# Reading an antibody–kringle interface one mutation at a time

The target is a kringle domain of plasminogen from the tammar wallaby, Notamacropus eugenii, and the binder is an antibody Fv. All structures and binding effects described here come from computer prediction, not from bench measurements.

Target sequence: ECYEGKGENYRGTTSTTISGKKCQAWSSMTPHQHKKTPDNFPNADLIRNYCRNPDGDKSPWCYTMDPTVRWEFCNLEKC

Starting design: VH: QVQLVQSGAEVKKPGASVKVSCKASGYTFTSHGFHWVRQAPGQGLEWMGRIHLEIDYIKYAPRLQDRVTMTRDTSTSTVYMELSSLRSEDTAVYYCARELEGAMQYWGQGTTVTVSS VL: DVVMTQSPLSLPVTLGQPASISCKSSQSLQVDPDINLLNWFQQRPGQSPRRLIYWANTRSSGVPDRFSGSGSGTDFTLKISRVEAEDVGVYYCMQSGEWTHTFGQGTRLEIK

Co-folded model of the target and the binder:
């Protein structure tokens, strides 16, 4: 599992952050409320809780299932 | 339409427990969180906790966490709130509420719990 | 613990006039540039609460556009541009942070 560039086109199934936290699903508001949903970003492949880069950040990321940590970059290497 | 129907009124003695149910019905499954909120007579709203119907996520208000337990039955879309070691100050209307877009949108009719000797 | 402080606690208003309710949070509620975890609820006499505003400024479906919310960080305001008779009730702000949720004390709106 690796990504090209900033991972804006990454479509893999990694769902774990760099610190080992489980990703929150993009369609979910629990534990973190947000606006980066499949409906608002239809071209970003925001499926399930997979790591993605819908907003042009430096690498794929996700909201975390840890209520104390809103988001993290994912456990992925650049190709 | 989402509807939340709560169990009927309860009268309890100090030291007892009460378990209130909240059954959700309706077509949409876009919200995953349920809250319990109570209101003592003449007082404001007090948040008691949140339980998610579909995933294993529960959070209680710190002031109540030693006495409150929330459970769920996903097959019937029902959430439960149990409050133990009841005191007279637990007399209140207990509301359940379901989230839509990250905040409480649908509210039950309320369940009156009276704690008296 | 996040403390929510409303003012005023009692708000008598003449029909047709504007009303404004303040809510202050002991901690910032901003989680994104355009998301503040601040909600407004209305409770009419004898009724369950009703959500008016979420994310500080987003009106819930079916809520009249005379209701609006504003603010960011720790300071928030609910405005009613023209008060109507059916607006009588108690208004609550609530923070909906990732830890716990906290209501303000409530503001009783009455027609004078």
């Amino acid at each position: 599992e690796c990504y090209e560039g900033k991972g804006e086109n990454y479509r893999g199934t990694t769902s774990t952050t760099i610190s080992g936290k489980k990703c929150q699903a993009w369609s979910s508001m629990t534990p973190h409320q947000h606006k980066k949903t499949p409906d608002n970003f239809p071209n970003a492949d925001l499926i399930r809780n997979y790591c993605r880069n819908p907003d042009g950040d430096k690498s794929p990321w996700c909201y975390t299932m840890d209520p104390t940590v809103r988001w993290e970059f994912c456990n992925l290497e650049k190709c | 339409q989402v509807q939340l129907v709560q169990s009927g009124a309860e009268v309890k003695k100090p030291g007892a427990s009460v378990k209130v149910s909240c059954k959700a019905s309706g077509y949409t499954f876009t919200s995953h969180g349920f809250h319990w909120v109570r209101q003592a007579p003449g007082q404001g709203l007090e948040w008691m906790g949140r339980i998610h119907l579909e995933i294993d996520y529960i959070k209680y208000a710190p002031r109540l966490q030693d006495r409150v337990t929330m459970t769920r039955d996903t097959s019937t879309s029902t959430v439960y709130m149990e409050l133990s070691s009841l005191r007279s100050e637990d007399t209140a209307v207990y509301y359940c509420a379901r989230e839509l877009e990250g905040a409480m949108q649908y509210w039950g009719q309320g369940t009156t719990v009276t704690v008296s000797s | 613990d996040v403390v929510m402080t409303q003012s005023p606690l009692s708000l008598p208003v003449t029909l047709g006039q504007p009303a404004s309710i303040s809510c202050k949070s002991s901690q910032s509620l901003q989680v994104d540039p355009d998301i503040n975890l601040l909600n407004w609820f209305q409770q009419r006499p004898g009724q369950s609460p009703r959500r008016l505003i979420y994310w500080a400024n987003t009106r819930s479906s079916g809520v009249p556009d005379r209701f609006s919310g504003s603010g960011s960080g720790t300071d928030f305001t609910l405005k009613i541009s023209r008060v109507e008779a059916e607006d009588v009730g108690v208004y609550y702000c609530m923070q909906s942070g990732e830890w716990t949720h906290t209501f303000g004390q409530g503001t009783r709106l009455e027609i004078k």

Binder residues are labelled HC (heavy chain) or LC (light chain) and numbered sequentially along each chain, without an antibody numbering scheme.

The starting design sits across two loop segments of the target. In CDR-H2, HC His52 and HC Tyr57 rest against target Thr30, and the tyrosine also reaches Pro31. Target Gln33 hydrogen-bonds with the HC Gly102 backbone, LC Trp55 and LC Ser96, with LC Leu37 alongside.

CDR-L1 supplies salt bridges, from LC Asp32 to target Arg70 and from LC Asp34 to target Lys35. Nearby, LC Ile35 lies against target His34 and Lys35, while LC Glu98 in CDR-L3 meets target His32 and Pro67.

Each mutant is compared with its parent, the best design up to that point.

## 1. LC I35L

With LC I35L in CDR-L1, predicted affinity increases slightly, and this mutant becomes the parent. Leucine lies against target His34 and Lys35 just as isoleucine does, while LC Asp34 stops packing against Lys35. Moving the side chain's branch outward may improve the fit, though the contacts show no clear gain.

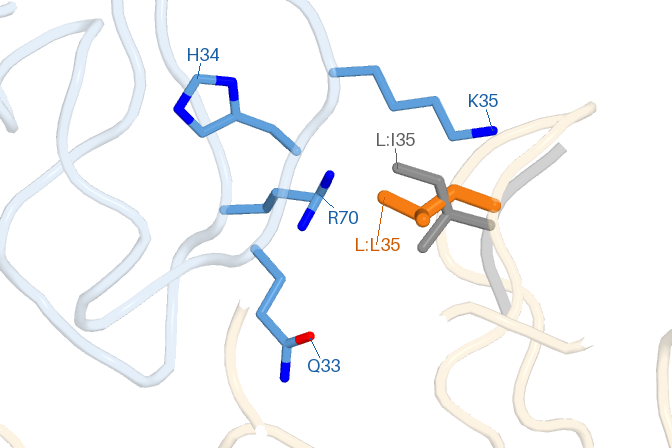
LC I35L, with the old side chain in gray, the new one in orange, and target Gln33, His34, Lys35 and Arg70 in blue. Throughout, dashed lines are the polar contacts of just the one model drawn; only those that persist from model to model count as bonds in the text.

## 2. HC I55H

HC I55H in CDR-H2 leaves computed binding about the same, so the parent stays. Isoleucine touches target Thr30, whereas histidine finds no lasting partner. Other changes may offset one another: HC Tyr57 trades target Thr30 for Met65, LC Trp99 picks up Thr30 and Pro31, and LC Glu98 loses its hydrogen bond to His32.

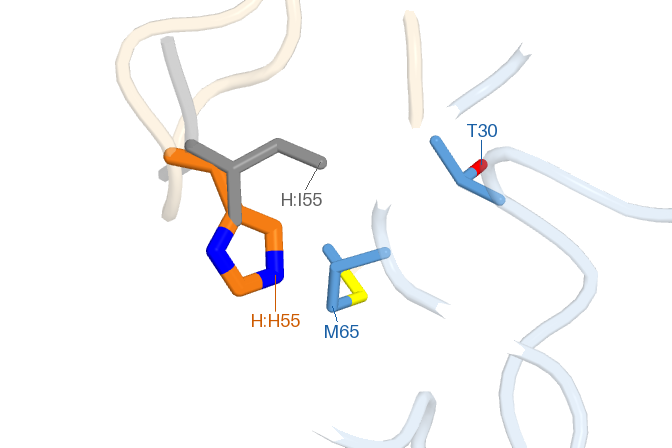
HC I55H with target Thr30 and Met65.

## 3. LC E98D

The prediction is essentially level for LC E98D, which is not kept. In the parent, this CDR-L3 glutamate packs and hydrogen-bonds with target His32 and forms a salt bridge with Arg70. The shorter aspartate retains only the hydrogen bond, suggesting that this salt bridge brings little net benefit.

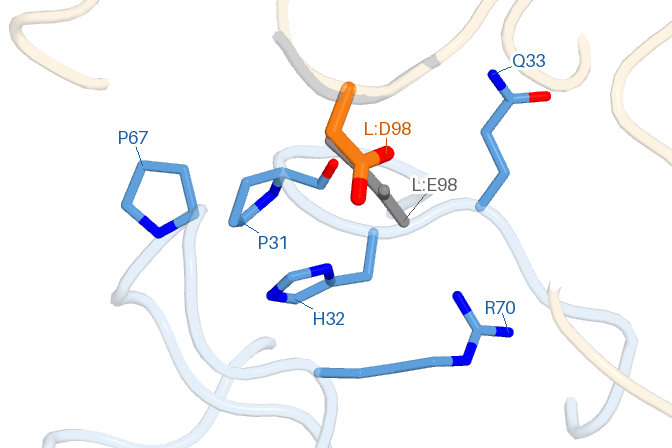
LC E98D with target Pro31, His32, Gln33, Pro67 and Arg70.

## 4. HC H52T

Predicted affinity holds steady with HC H52T, and the parent keeps its histidine. Both side chains rest on target Thr30, so that contact apparently does not need a ring. Elsewhere, LC Glu98 gains contact with target Pro67 and LC Leu35 loses contact with target Lys35.

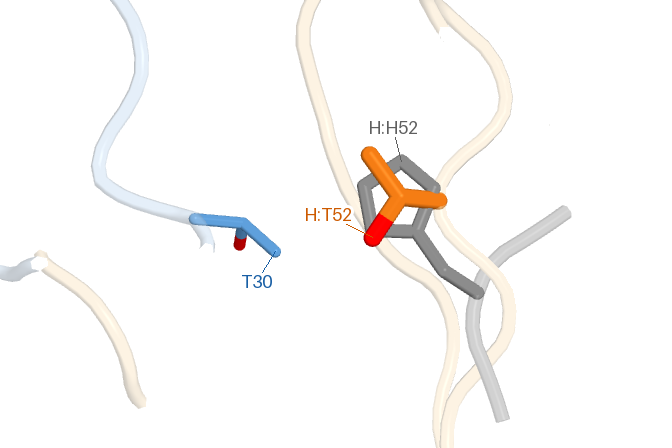
HC H52T beside target Thr30.

## 5. LC E98S

LC E98S comes out ahead in the prediction and is carried forward. Glutamate's contacts with target His32 and Arg70 give way to serine packing against Pro31 and Pro67, with a hydrogen bond to the Pro67 backbone. A small hydroxyl side chain can donate to a backbone carbonyl, which a carboxylate cannot, and probably sits more comfortably beside the nonpolar proline rings.

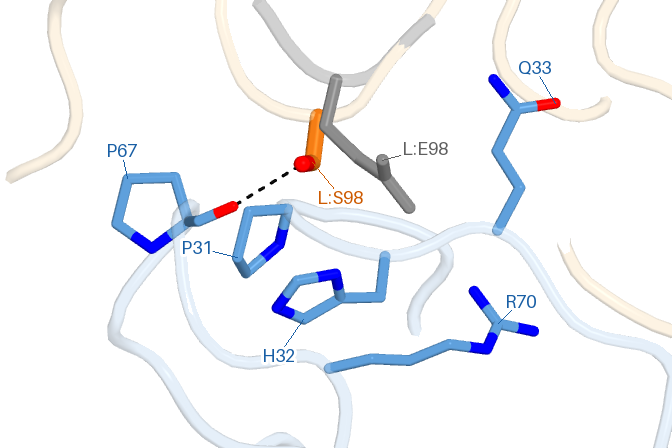
LC E98S among target Pro31, His32, Gln33, Pro67 and Arg70.

## 6. HC I55Q

The modelled interaction is about as strong after HC I55Q, so isoleucine stays. In this parent it only grazes target Thr30 and Met65. Glutamine settles against Ser28 and Met65, and HC Tyr57 also reaches Met65, but the added contact brings no evident advantage.

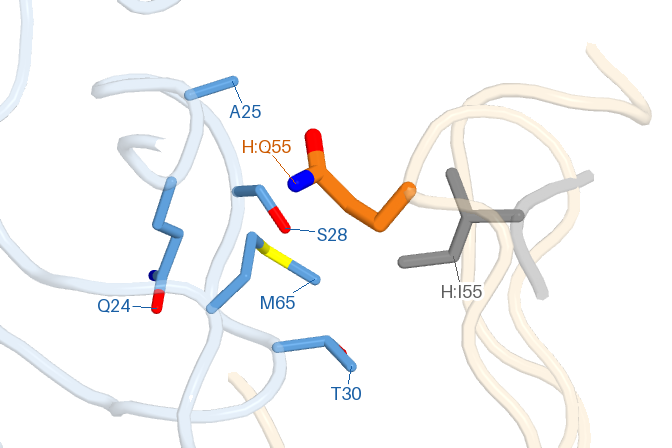
HC I55Q with target Gln24, Ala25, Ser28, Thr30 and Met65.

## 7. LC W99E

Computed binding goes down with LC W99E in CDR-L3, and the parent is unchanged. Tryptophan covers target Pro67 and Thr68, while glutamate touches only Pro67. Also lost are the LC Asp34 salt bridge to target Lys35, the LC Ser96 backbone hydrogen bond to Gln33, and LC Ser98 packing against Pro31. These indirect losses may matter more than the missing ring.

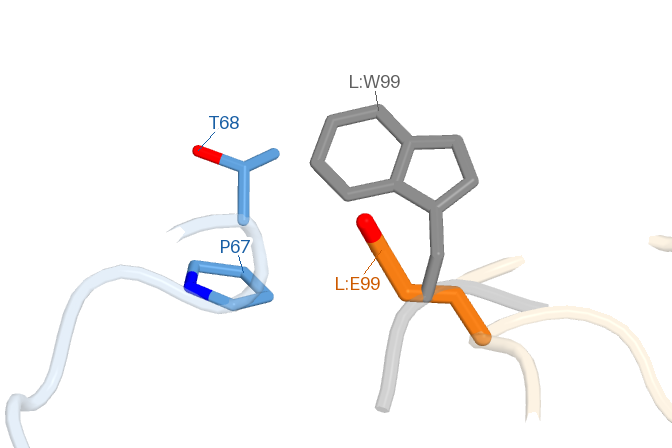
LC W99E beside target Pro67 and Thr68.

## 8. HC Y57F

HC Y57F makes the modelled interaction slightly stronger and joins the parent. Phenylalanine preserves tyrosine's packing against target Thr30 and Pro31, and neighbouring HC Ile55 now rests on Thr30 too. The aromatic ring, a natural partner for proline, seems to do the work without needing the hydroxyl.

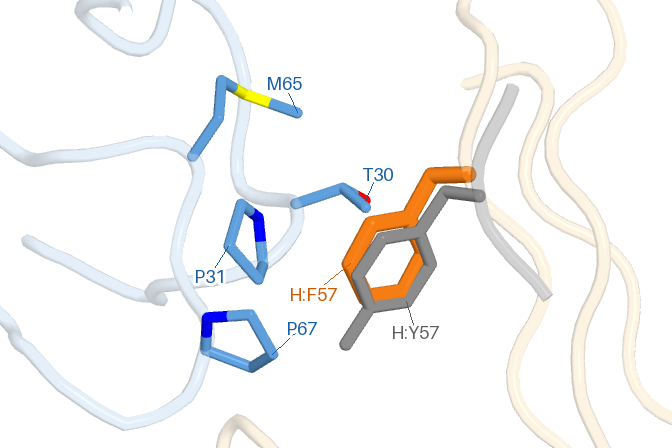
HC Y57F with target Thr30, Pro31, Met65 and Pro67.

## 9. LC L35Q

Predicted affinity decreases with LC L35Q, so leucine is retained. Glutamine still reaches target His34 and Lys35, but LC Asp34 loses its salt bridge to Lys35 and LC Trp99 leaves target Pro67. A histidine ring and lysine's hydrocarbon stem plausibly suit a nonpolar neighbour better than an amide.

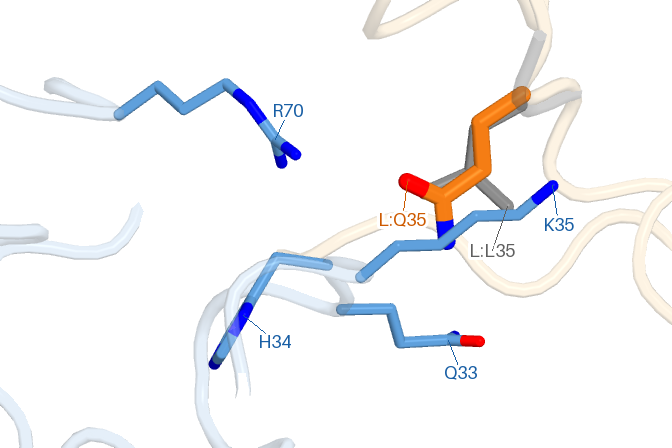
LC L35Q with target Gln33, His34, Lys35 and Arg70.

## 10. HC G102I

In CDR-H3, HC G102I comes out behind in the prediction and is dropped. Glycine's backbone hydrogen bond to target Gln33 disappears, and isoleucine leans on Met29 instead. HC His52 and HC Ile55 also lose target Thr30, and HC Phe57 trades Pro31 for Met65. The added bulk appears to shift the interface, and new LC Trp99 contacts with target Thr30 and Pro31 do not compensate.

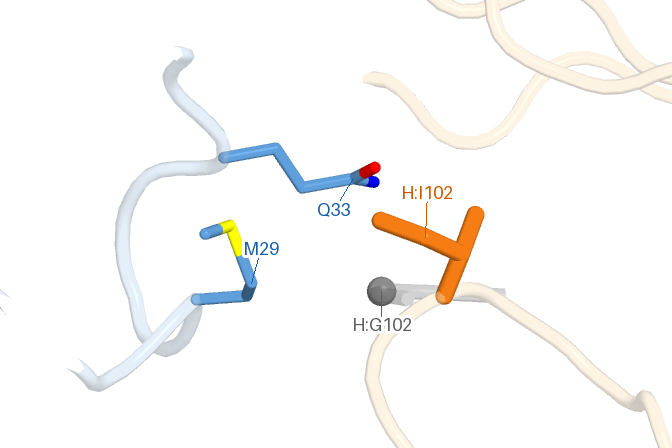
HC G102I with target Met29 and Gln33.

## 11. HC G102M

The modelled interaction gets much weaker with HC G102M, and glycine stays. Methionine touches target Met29 and Gln33, but the backbone hydrogen bond to Gln33 is gone. HC Phe57 comes off target Thr30 and Pro31, and the LC Asp34 salt bridge breaks. Despite new hydrogen bonds elsewhere to target Thr30 and Arg70, even a flexible side chain seems hard to accommodate here.

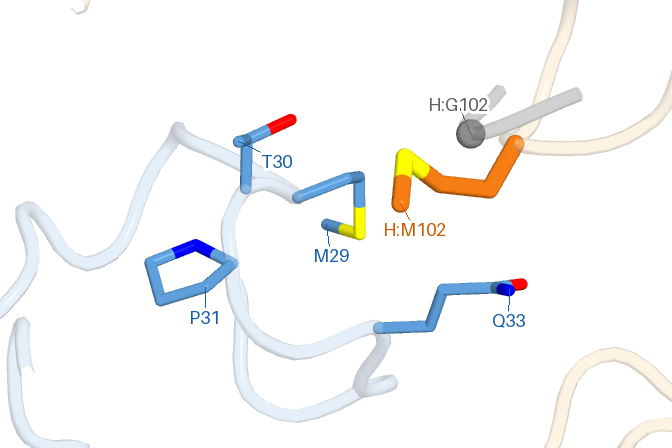
HC G102M with target Met29, Thr30, Pro31 and Gln33.

## 12. LC H101Y

LC H101Y in CDR-L3 lowers computed binding and is set aside. Histidine has no stable contact with the target, and tyrosine merely brushes Gln33. Although HC Glu99 gains a hydrogen bond to target Thr30, HC Gly102 loses its bond to Gln33, and LC Ser98 loses its Pro67 hydrogen bond and Pro31 packing. The larger ring probably disturbs its neighbours.

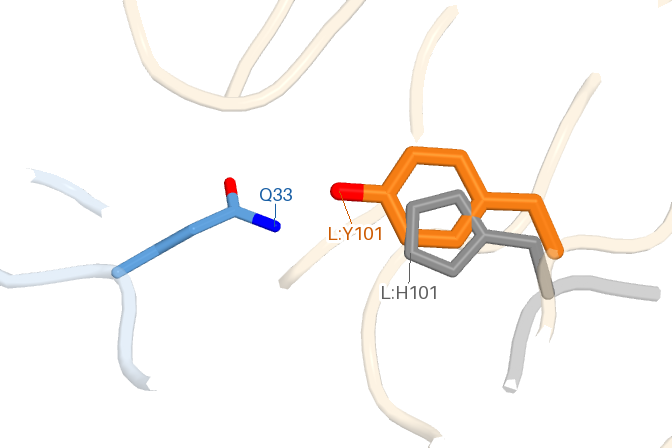
LC H101Y near target Gln33.

## 13. LC S98D

With LC S98D, predicted affinity decreases, so serine remains. Aspartate hydrogen-bonds to target His32 and still touches His32 and Pro67, but gives up serine's Pro31 contact and its bond to the Pro67 backbone. The LC Asp34 salt bridge goes too. Both acidic residues have now trailed serine, consistent with a preference for a small, neutral hydrogen-bond donor.

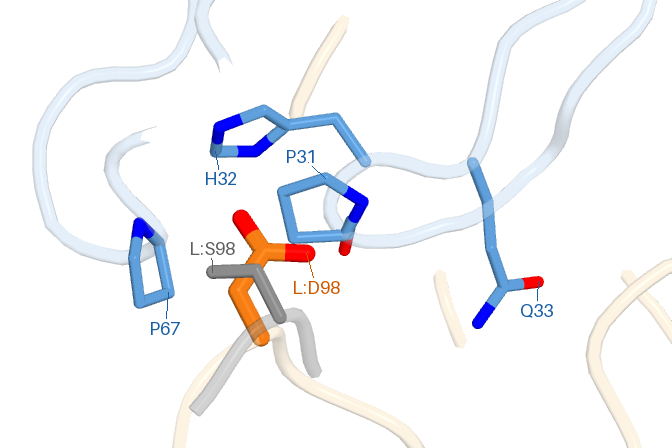
LC S98D with target Pro31, His32, Gln33 and Pro67.

## 14. HC G102N

HC G102N weakens the modelled interaction and is not kept. Asparagine lies against target Met29 and Gln33 without preserving glycine's backbone hydrogen bond to Gln33. Since a polar side chain loses that bond just as the nonpolar ones do, the likely obstacle is space or backbone shape.

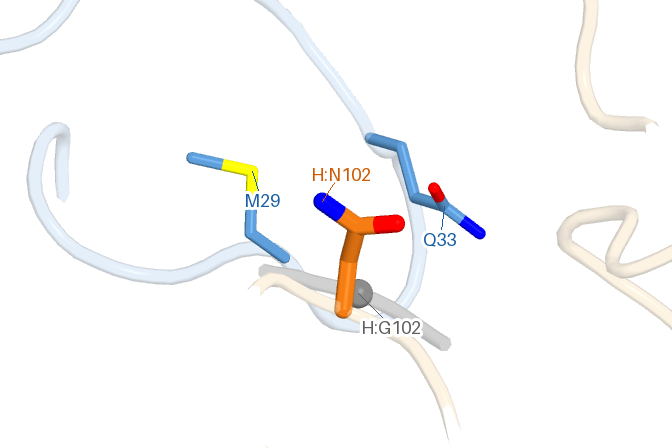
HC G102N beside target Met29 and Gln33.

## 15. LC G97L

Computed binding hardly moves with LC G97L, and the parent stands. Neither residue makes a lasting target contact from this CDR-L3 position, so the leucine presumably has room. Elsewhere, HC Ile55 gains target Met65, while LC Leu35 loses Lys35 and LC Trp99 loses Thr68.

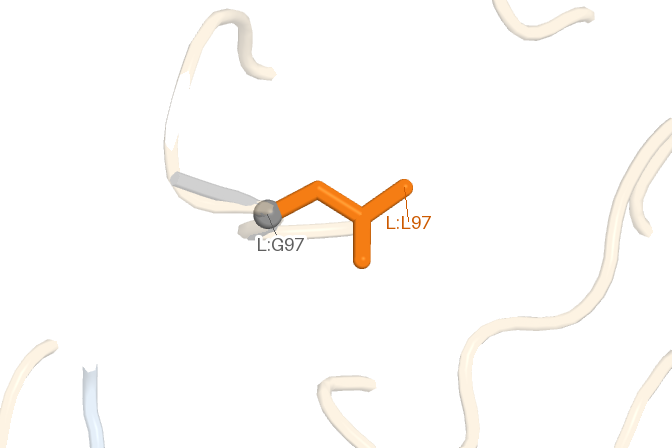
LC G97L, with no target residue close enough to be drawn.

## 16. HC G102L

HC G102L comes out far behind in the prediction and is discarded. The parent's glycine hydrogen-bonds to target Gln33, but the mutant cannot be placed reliably on the target, so its contacts cannot be interpreted. Crowding would fit the other substitutions here, though that remains an inference.

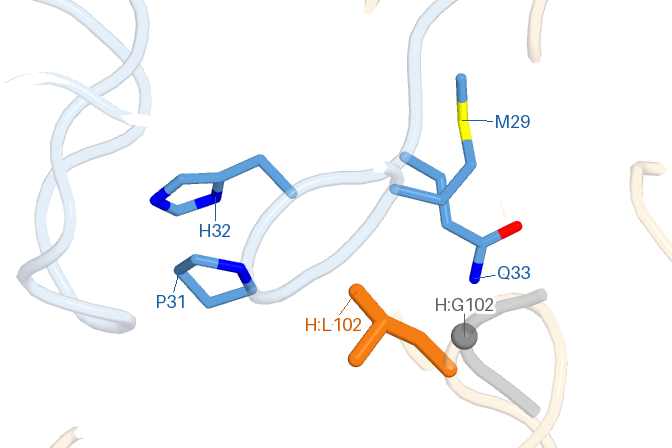
HC G102L, with the old binder laid onto the new pose, near target Met29, Pro31, His32 and Gln33.

## 17. LC W99E

On the current parent, LC W99E increases predicted affinity and is carried forward. As in mutant 7, glutamate keeps tryptophan's contact with target Pro67 and loses Thr68, but this time nothing is lost elsewhere. The two parents differ only by HC Y57F, so the reversal may reflect that context or variability in the prediction. The contacts do not explain the gain itself.

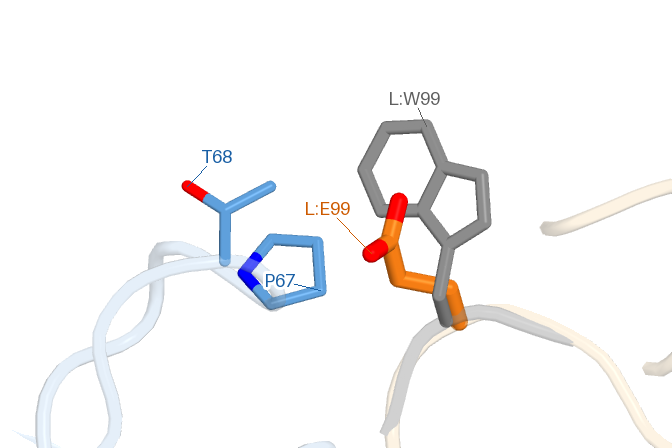
LC W99E with target Pro67 and Thr68.

## The resulting design

The best design of the series is mutant 17, which combines HC Y57F with LC I35L, E98S and W99E. It comes out far ahead of the starting design in the prediction, and its interface is modelled with moderate confidence.

Final design: VH: QVQLVQSGAEVKKPGASVKVSCKASGYTFTSHGFHWVRQAPGQGLEWMGRIHLEIDFIKYAPRLQDRVTMTRDTSTSTVYMELSSLRSEDTAVYYCARELEGAMQYWGQGTTVTVSS VL: DVVMTQSPLSLPVTLGQPASISCKSSQSLQVDPDLNLLNWFQQRPGQSPRRLIYWANTRSSGVPDRFSGSGSGTDFTLKISRVEAEDVGVYYCMQSGSETHTFGQGTRLEIK

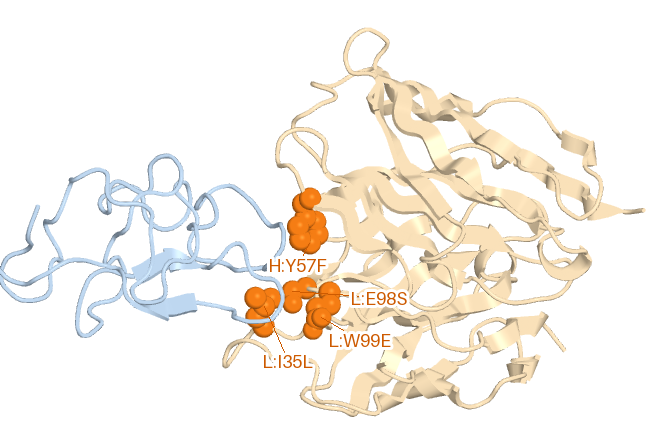
The whole final complex, with the target in pale blue, the binder in pale orange, and side chains that differ from the start as orange spheres.

## What this target wants from a binder

The predictions favor a close polar fit around target Gln33, made by hydrogen bonds from LC Trp55, LC Ser96 and the HC Gly102 backbone. Glycine at HC 102 is the clearest preference, since isoleucine, asparagine, methionine and leucine all reduce computed binding, the last two sharply.

Around target Thr30, Pro31 and Pro67, they favor serine at LC 98, small and able to hydrogen-bond to the Pro67 backbone, and phenylalanine slightly over tyrosine at HC 57. Against target His34 and Lys35, they favor an aliphatic side chain at LC 35, with leucine narrowly ahead. Glutamate at LC 99 helps only in the parent carrying HC Phe57, so it is a less secure lesson.

Salt bridges need more careful reading. LC Asp32 pairs with target Arg70 in both the starting and final designs, but is never mutated. The bridge from LC Asp34 to target Lys35 disappears in several mutants with lower predicted affinity, yet the final design lacks it too.

The substitutions tried at HC 52, HC 55 and LC 97 make little computed difference. What the predictions argue against is a side chain at HC 102, a bulkier ring at LC 101, an acid at LC 98 or a polar amide at LC 35.